Substitutions in a minibinder designed against a Patescibacteria endonuclease

The target was an endonuclease from the Patescibacteria group, possibly a single domain of it: MYFVYILASLKNNSYYVGSCEDIEERLSRHNNGYVRSTKVFTPWKLVYKEKYDTLSLARKRELQIKLWKSREAIERLILK

The starting design was a minibinder of 82 residues: GVVEMFKEMVEGFLEAIEDGELEDPSSAIWKKDENGNTYFVMLAYEGNFNVRLIVKGDDKEVVEEMKEVFKELLKKLKEENQ

The two are predicted to dock like this:
């Protein structure tokens, strides 16, 4: 199973969208600073996830969400 | 501020490319500053040290500063690796 996930920064009200097989492992990598582009926003918490059968489907959804370019759209998705 | 945080995000993304450790081909952040202004920043690695920036934000002076910071950082990366 693959996931699209959204993280919220506890430091500065930022969101991040990604995809992975193991959310707990991926969140740990973000919070331990192994994802260098997101390190400055640590600590992160998980606020949303969607499950997909394939990596290709998860990656397509991830890109779709990114290209909304809209914080409001992210917030509406989280609140569903 | 928000531009300095953006600079750190870009530096991290470029360092991962340089070290061969970039896990995701793109990184996107939706940031809200203390005044309620929002910013969307997306970095996309296109191979061979080519990186695309997509940036959108409420304060246009801040957006232009982000673009200039990005251009300087990318130029340095390319000079050191090509």
């Amino acid at each position: 199973m693959y996931f699209v996930y959204i993280l919220a920064s506890l430091k500065n009200n930022s969101y991040y969208v990604g995809s992975c097989e193991d959310i707990e492992e991926r969140l740990s990598r973000h919070n331990n600073g192994y994802v260098r582009s997101t390190k400055v926003f640590t600590p992160w918490k998980l606020v949303y996830k969607e499950k997909y059968d394939t990596l290709s489907l998860a990656r397509k959804r991830e890109l779709q969400i990114k290209l909304w370019k809209s914080r409001e759209a992210i917030e509406r998705l989280i609140l569903k | 501020g928000v531009v300095e945080m953006f600079k750190e995000m870009v530096e991290g993304f470029l360092e991962a490319i340089e070290d061969g450790e970039l896990e995701d081909p793109s990184s996107a952040i939706w940031k809200k500053d203390e005044n309620g202004n929002t910013y969307f920043v997306m970095l996309a690695y296109e191979g061979n040290f080519n990186v695309r920036l997509i940036v959108k934000g409420d304060d246009k002076e801040v957006v232009e500063e982000m673009k200039e910071v990005f251009k300087e950082l990318l130029k340095k990366l390319k000079e050191e690796n090509q």

All structures and binding outcomes below came from computation, and none from measurement.

The site combined an aromatic patch (target Y15, Y16, F41 and W44) with many basic residues (target R26, R29, R36, K66, K69 and R71). The binder's first strand paired with the target backbone at Y15 and placed I29 and W30 against the aromatic patch. Its first helix covered target S37, V40 and F41, and its acidic D19, E21 and E23 formed salt bridges with target arginines.

Mutant 1. F40->L was predicted to impair binding severely. On the binder's second strand, F40 had rested against target K66 and K69, whereas leucine reached only K69. Binder W30 also lost target Y16, and binder K31 lost target N12. A flat ring probably covered the hydrocarbon stems of the lysines better than a smaller, branched side chain could. The starting design was retained.

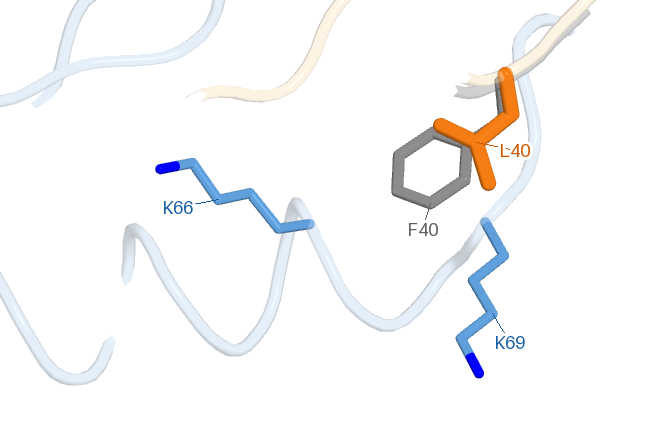
F40->L beside target K66 and K69, with the old side chain in gray, the new one in orange and target residues in blue. Throughout, dashed lines are the polar contacts of just the one model drawn; the text counts only contacts that most of the models share.

Mutant 2. With F13->H/E23->R/F40->G, predicted engagement of the target waned sharply, and no reliable bound arrangement emerged. Binder F13, in the first helix, had touched target S37, and the loop residue E23 had paired with target R26 and R29. Arginine at 23 would face like charges, and glycine at 40 would remove the ring from the target lysines. Either could have contributed, as could the more polar histidine. The starting design stayed.

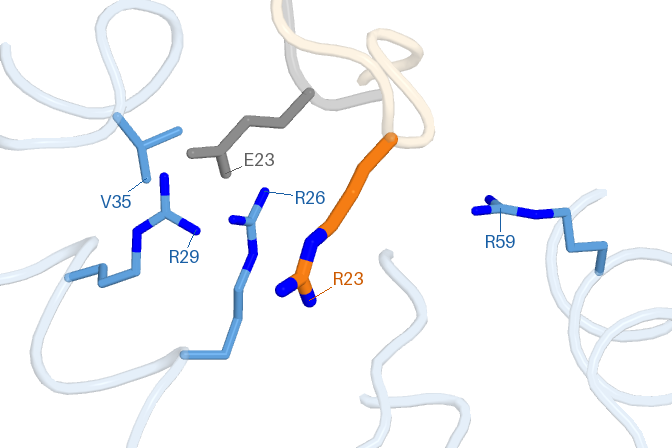
E23->R with target R26, R29, V35 and R59.

Mutant 3. Following G1->S/T38->E/A44->I, the modelled complex was more stable. Binder positions 1 and 44 made no consistent target contact before or after. On the second strand, E38 lay against target R71 as threonine had. Elsewhere, binder D24 gained a salt bridge with target K66, while binder K31 lost a hydrogen bond to the backbone of target N12. Added negative charge plausibly suited this basic surface, although no substitution was tested alone. All three were carried forward in the best design so far.

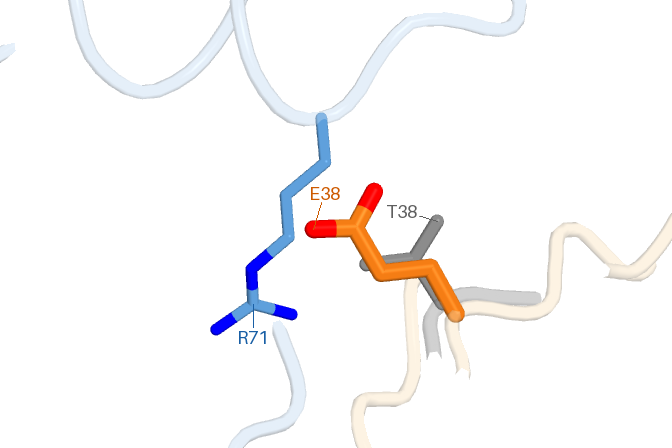
T38->E beside target R71.

Mutant 4. M9->N/D24->N/W30->E was predicted to be highly unfavorable, and the binder could not be placed with confidence. Binder M9 had covered target S37 and F41, and D24 had formed salt bridges with target R59 and K66. W30 had paired its backbone with target Y15 and nestled among Y15, Y16, V17, K66, S70, R71 and I74. Glutamate could hardly fill that space, making it a likely cause, but the two asparagines also removed nonpolar surface and a charge. The set was discarded.

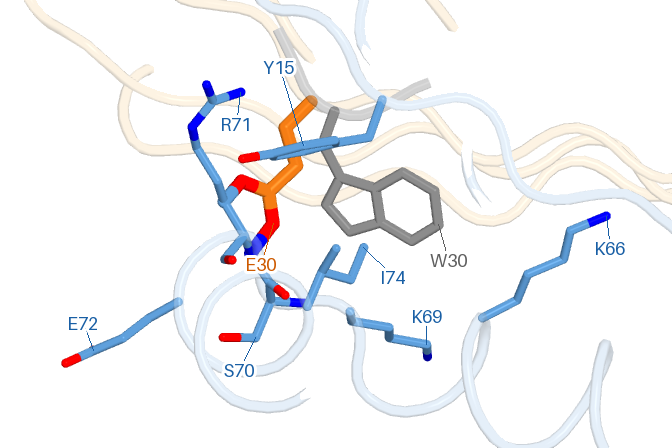
W30->E with target Y15, K66, K69, S70, R71 and I74.

Mutant 5. I29->T greatly impaired predicted binding and left no dependable model of the complex. On the binder's first strand, isoleucine had fitted against target Y16, F41 and W44. Threonine is similarly branched but smaller and polar, so this aromatic cluster appeared to need a well-fitting hydrophobic partner. I29 was kept.

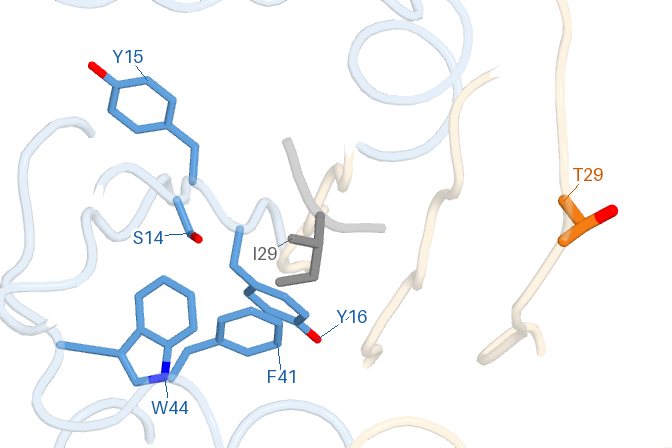
I29->T, laid onto the earlier design's pose, with target S14, Y15, Y16, F41 and W44.

Mutant 6. Computed engagement by the G12->D/E15->W/S27->W variant fell steeply. In the binder's first helix, D12 pressed on target R36, which glycine had only grazed, while position 15 remained marginal. On the first strand, W27 replaced serine's hydrogen bond to target S37 with simple packing. Binder M5 and E8 lost target V40, and M9 lost S37, suggesting that the added bulk had shifted the helix. None of the three was adopted.

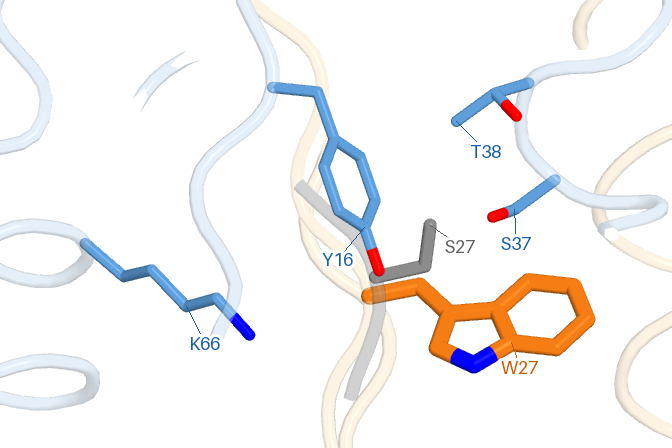
S27->W with target Y16, S37, T38 and K66.

Mutant 7. Following F40->Y, the complex was predicted to be about equally stable. Tyrosine preserved the packing on target K69 and added a hydrogen bond to the backbone of target K66, without evident benefit. Set beside the leucine result, this suggested that the aromatic ring was what mattered. F40 remained.

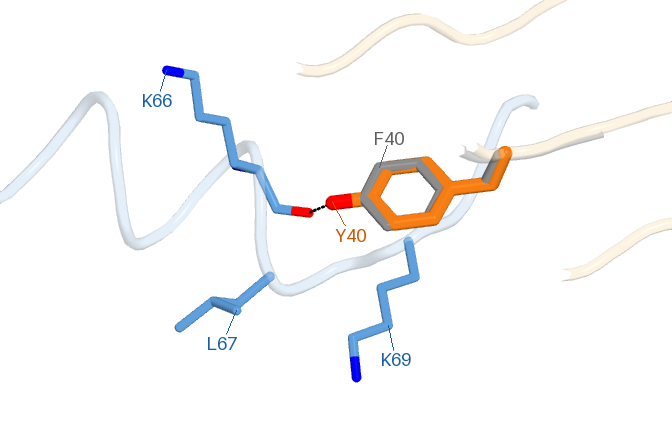
F40->Y with target K66, L67 and K69.

Mutant 8. The predicted effect of G12->N/K32->E/I54->E was strongly unfavorable. Binder E32 turned a like-charge encounter with target R71 into a salt bridge and still hydrogen-bonded to target N13, although the backbone pairing there was lost. On the third strand, E54 exchanged packing on target K69 for a salt bridge. The new asparagine leaned on target R36. The added charge pairs did not explain the decline; lost pairing, lost hydrophobic cover or crowding at binder position 12 may have outweighed them. The best design so far was unchanged.

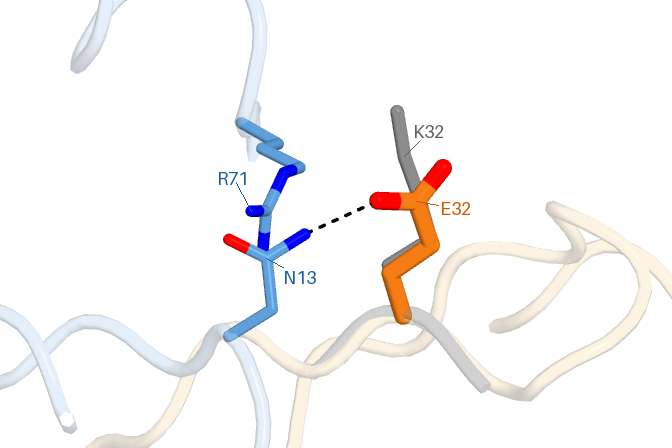
K32->E with target N13 and R71.

Mutant 9. E23->I/A28->M/I54->V markedly weakened predicted binding. Binder I23 touched target R29 but could not form glutamate's salt bridges, and the shorter V54 scarcely reached target K69. On the first strand, M28 added target V17 to alanine's contact with K66, while binder W30 lost target Y16, V17 and K66. Methionine may have competed with the tryptophan for space, though its effect was not isolated. The mutant was set aside.

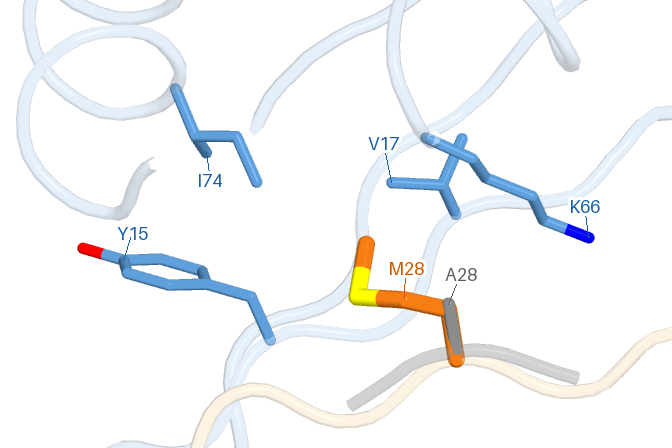
A28->M with target Y15, V17, K66 and I74.

Mutant 10. Modelled engagement by the I29->Y variant dropped sharply. Tyrosine kept target Y16 and F41 but lost W44, extending instead to target S37 and T38 and hydrogen-bonding to S37. Binder S27 lost its own bond to S37, and binder W30 lost target Y16. With both a smaller and a larger polar residue faring poorly, the position seemed to favor isoleucine's size and nonpolar character. I29 again stayed.

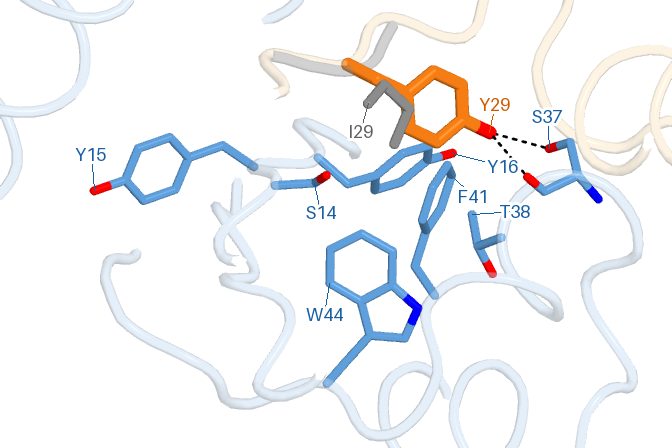
I29->Y with target Y16, S37, T38, F41 and W44.

Mutant 11. Following G12->S, the computed complex was much less stable. Serine packed on target R36, as did binder A16, and binder D24 gained a hydrogen bond to target Y16. These gains did not account for the result. Glycine may have allowed the helix a close approach to target R36 and S37 that a side chain disturbed, which would also fit the aspartate and asparagine mutants. G12 was retained.

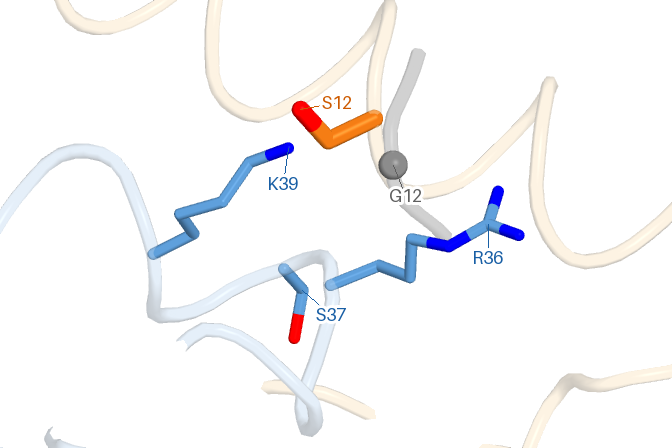
G12->S with target R36, S37 and K39.

Mutant 12. K31->Y was predicted to be favorable. At this first-strand position, lysine and tyrosine both lay against target N12, so the contacts alone did not explain the improvement. Tyrosine favors strand conformations, and the substitution removed a positive charge from a binder facing a basic surface; either might have helped. Y31 joined the best design so far.

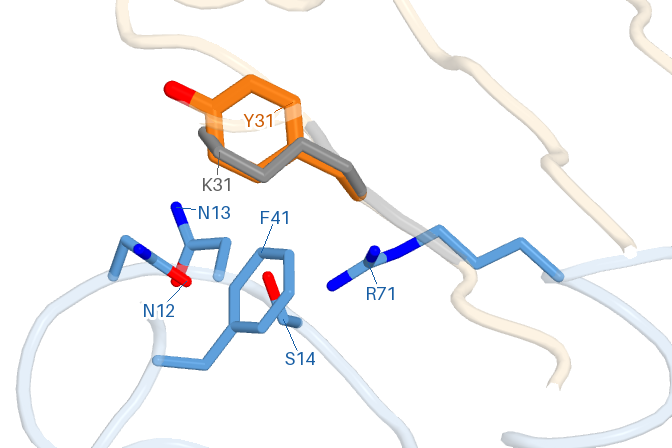
K31->Y with target N12, N13, S14, F41 and R71.

Mutant 13. F40->D badly impaired predicted binding. Despite its complementary charge, aspartate formed no salt bridge with the target lysines, touching K69 and losing K66. Binder Y31 and K56 gained contacts, but M5 lost target V40, D24 lost target R59 and I29 lost target W44. These lysines again appeared to need a ring along their stems, and F40 was kept.

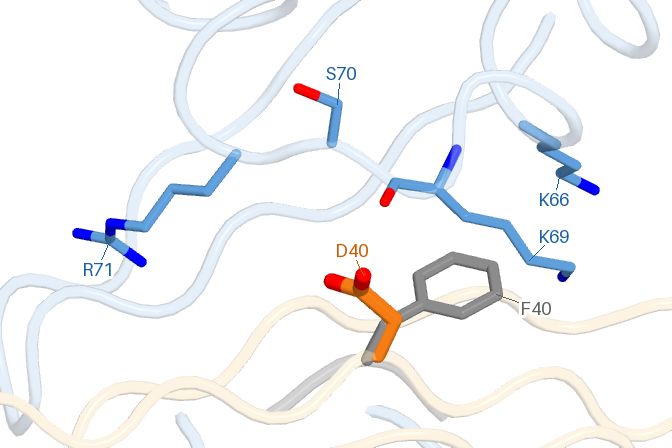
F40->D with target K66, K69, S70 and R71.

Mutant 14. Predicted engagement by the E8->M/Y31->W/M42->Y variant waned. Binder M8 touched target V40 as glutamate had, while W31 left target N12 for F41. On the second strand, Y42 kept target K66 but lost the contact methionine had made with L67. The larger rings may have fitted less well, and a negative charge was also removed, but these effects could not be separated. None was carried forward.

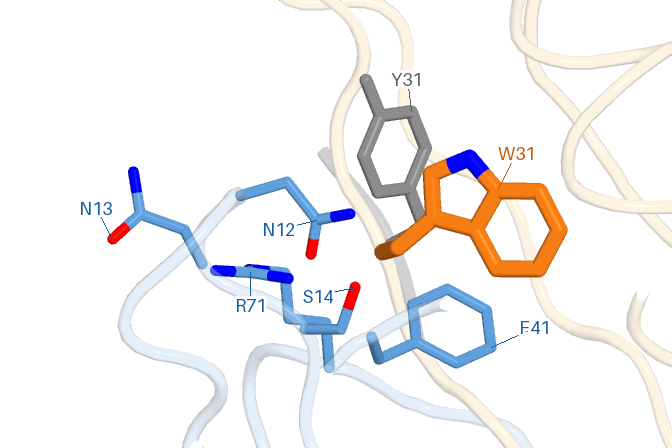
Y31->W with target N12, N13, S14, F41 and R71.

Mutant 15. Following G12->A/F13->L/E23->V, the modelled complex was less stable. Binder A12 met target R36, and L13 preserved the contact with target S37. V23 lost the salt bridges to target R26 and R29. Binder D24 turned toward target R26 and Y16, giving up R59 and K66. Weaker charge pairing by the loop and a side chain at position 12 were both plausible causes. The best design so far stood.

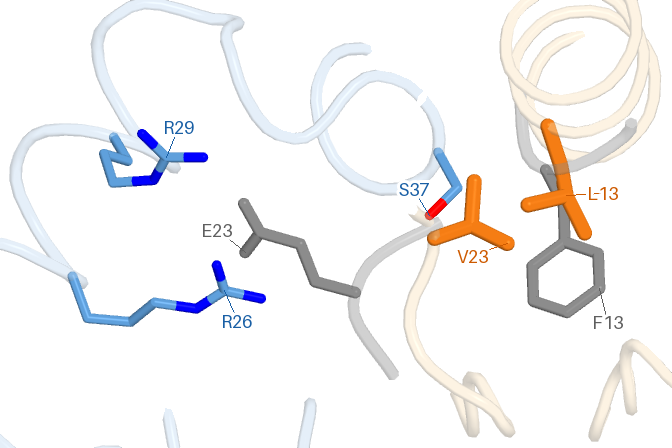
E23->V and F13->L with target R26, R29 and S37.

Mutant 16. E15->Q had essentially no predicted effect. In the binder's first helix, glutamate had only brushed target R36, whereas glutamine packed against it. Neither the charge nor the closer contact seemed important at this peripheral position, and E15 was left in place.

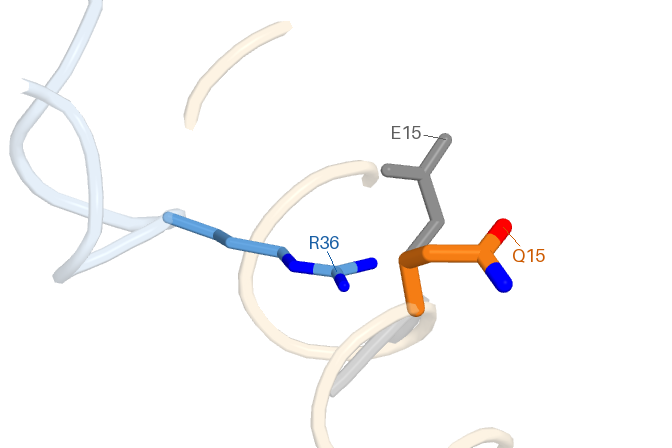
E15->Q beside target R36.

The best design overall was mutant 12, carrying G1->S/K31->Y/T38->E/A44->I. It had a confidently modelled interface and was predicted to bind far better than the starting design.

Its sequence was: SVVEMFKEMVEGFLEAIEDGELEDPSSAIWYKDENGNEYFVMLIYEGNFNVRLIVKGDDKEVVEEMKEVFKELLKKLKEENQ

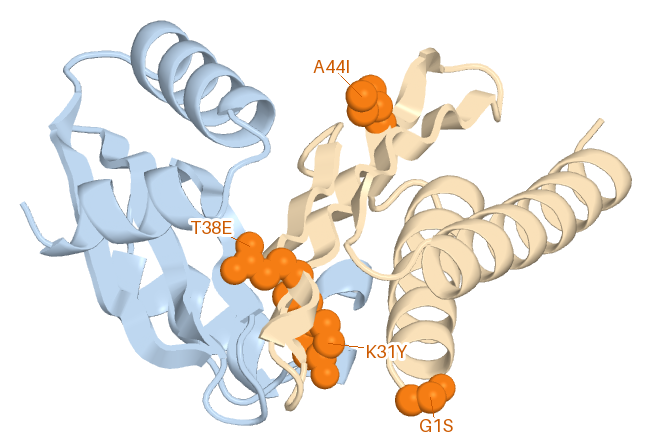
The final complex, with the target in pale blue, the binder in pale orange and side chains that differ from the start as orange spheres.

The predictions favored a binder strand paired with the target backbone at Y15 and N13. That strand carried isoleucine at 29 against target Y16, F41 and W44, tryptophan at 30 between target Y15 and the K66 to I74 stretch, and tyrosine at 31 beside target N12. Binder position 40 needed an aromatic ring, phenylalanine or tyrosine, by target K66 and K69, and position 12 did best as glycine. Evidence from combined substitutions, which was less direct, supported acidic residues at binder 23, 24 and 38, small residues at 27 and 28, and nonpolar ones at 9, 42 and 54.

The predictions argued against polar replacements at binder 29, loss of the ring at 40, and side chains at 12. Negative charge appeared to suit this basic target around the edges of the interface, but not in place of hydrophobic packing, and additional contacts alone did not ensure better predicted binding.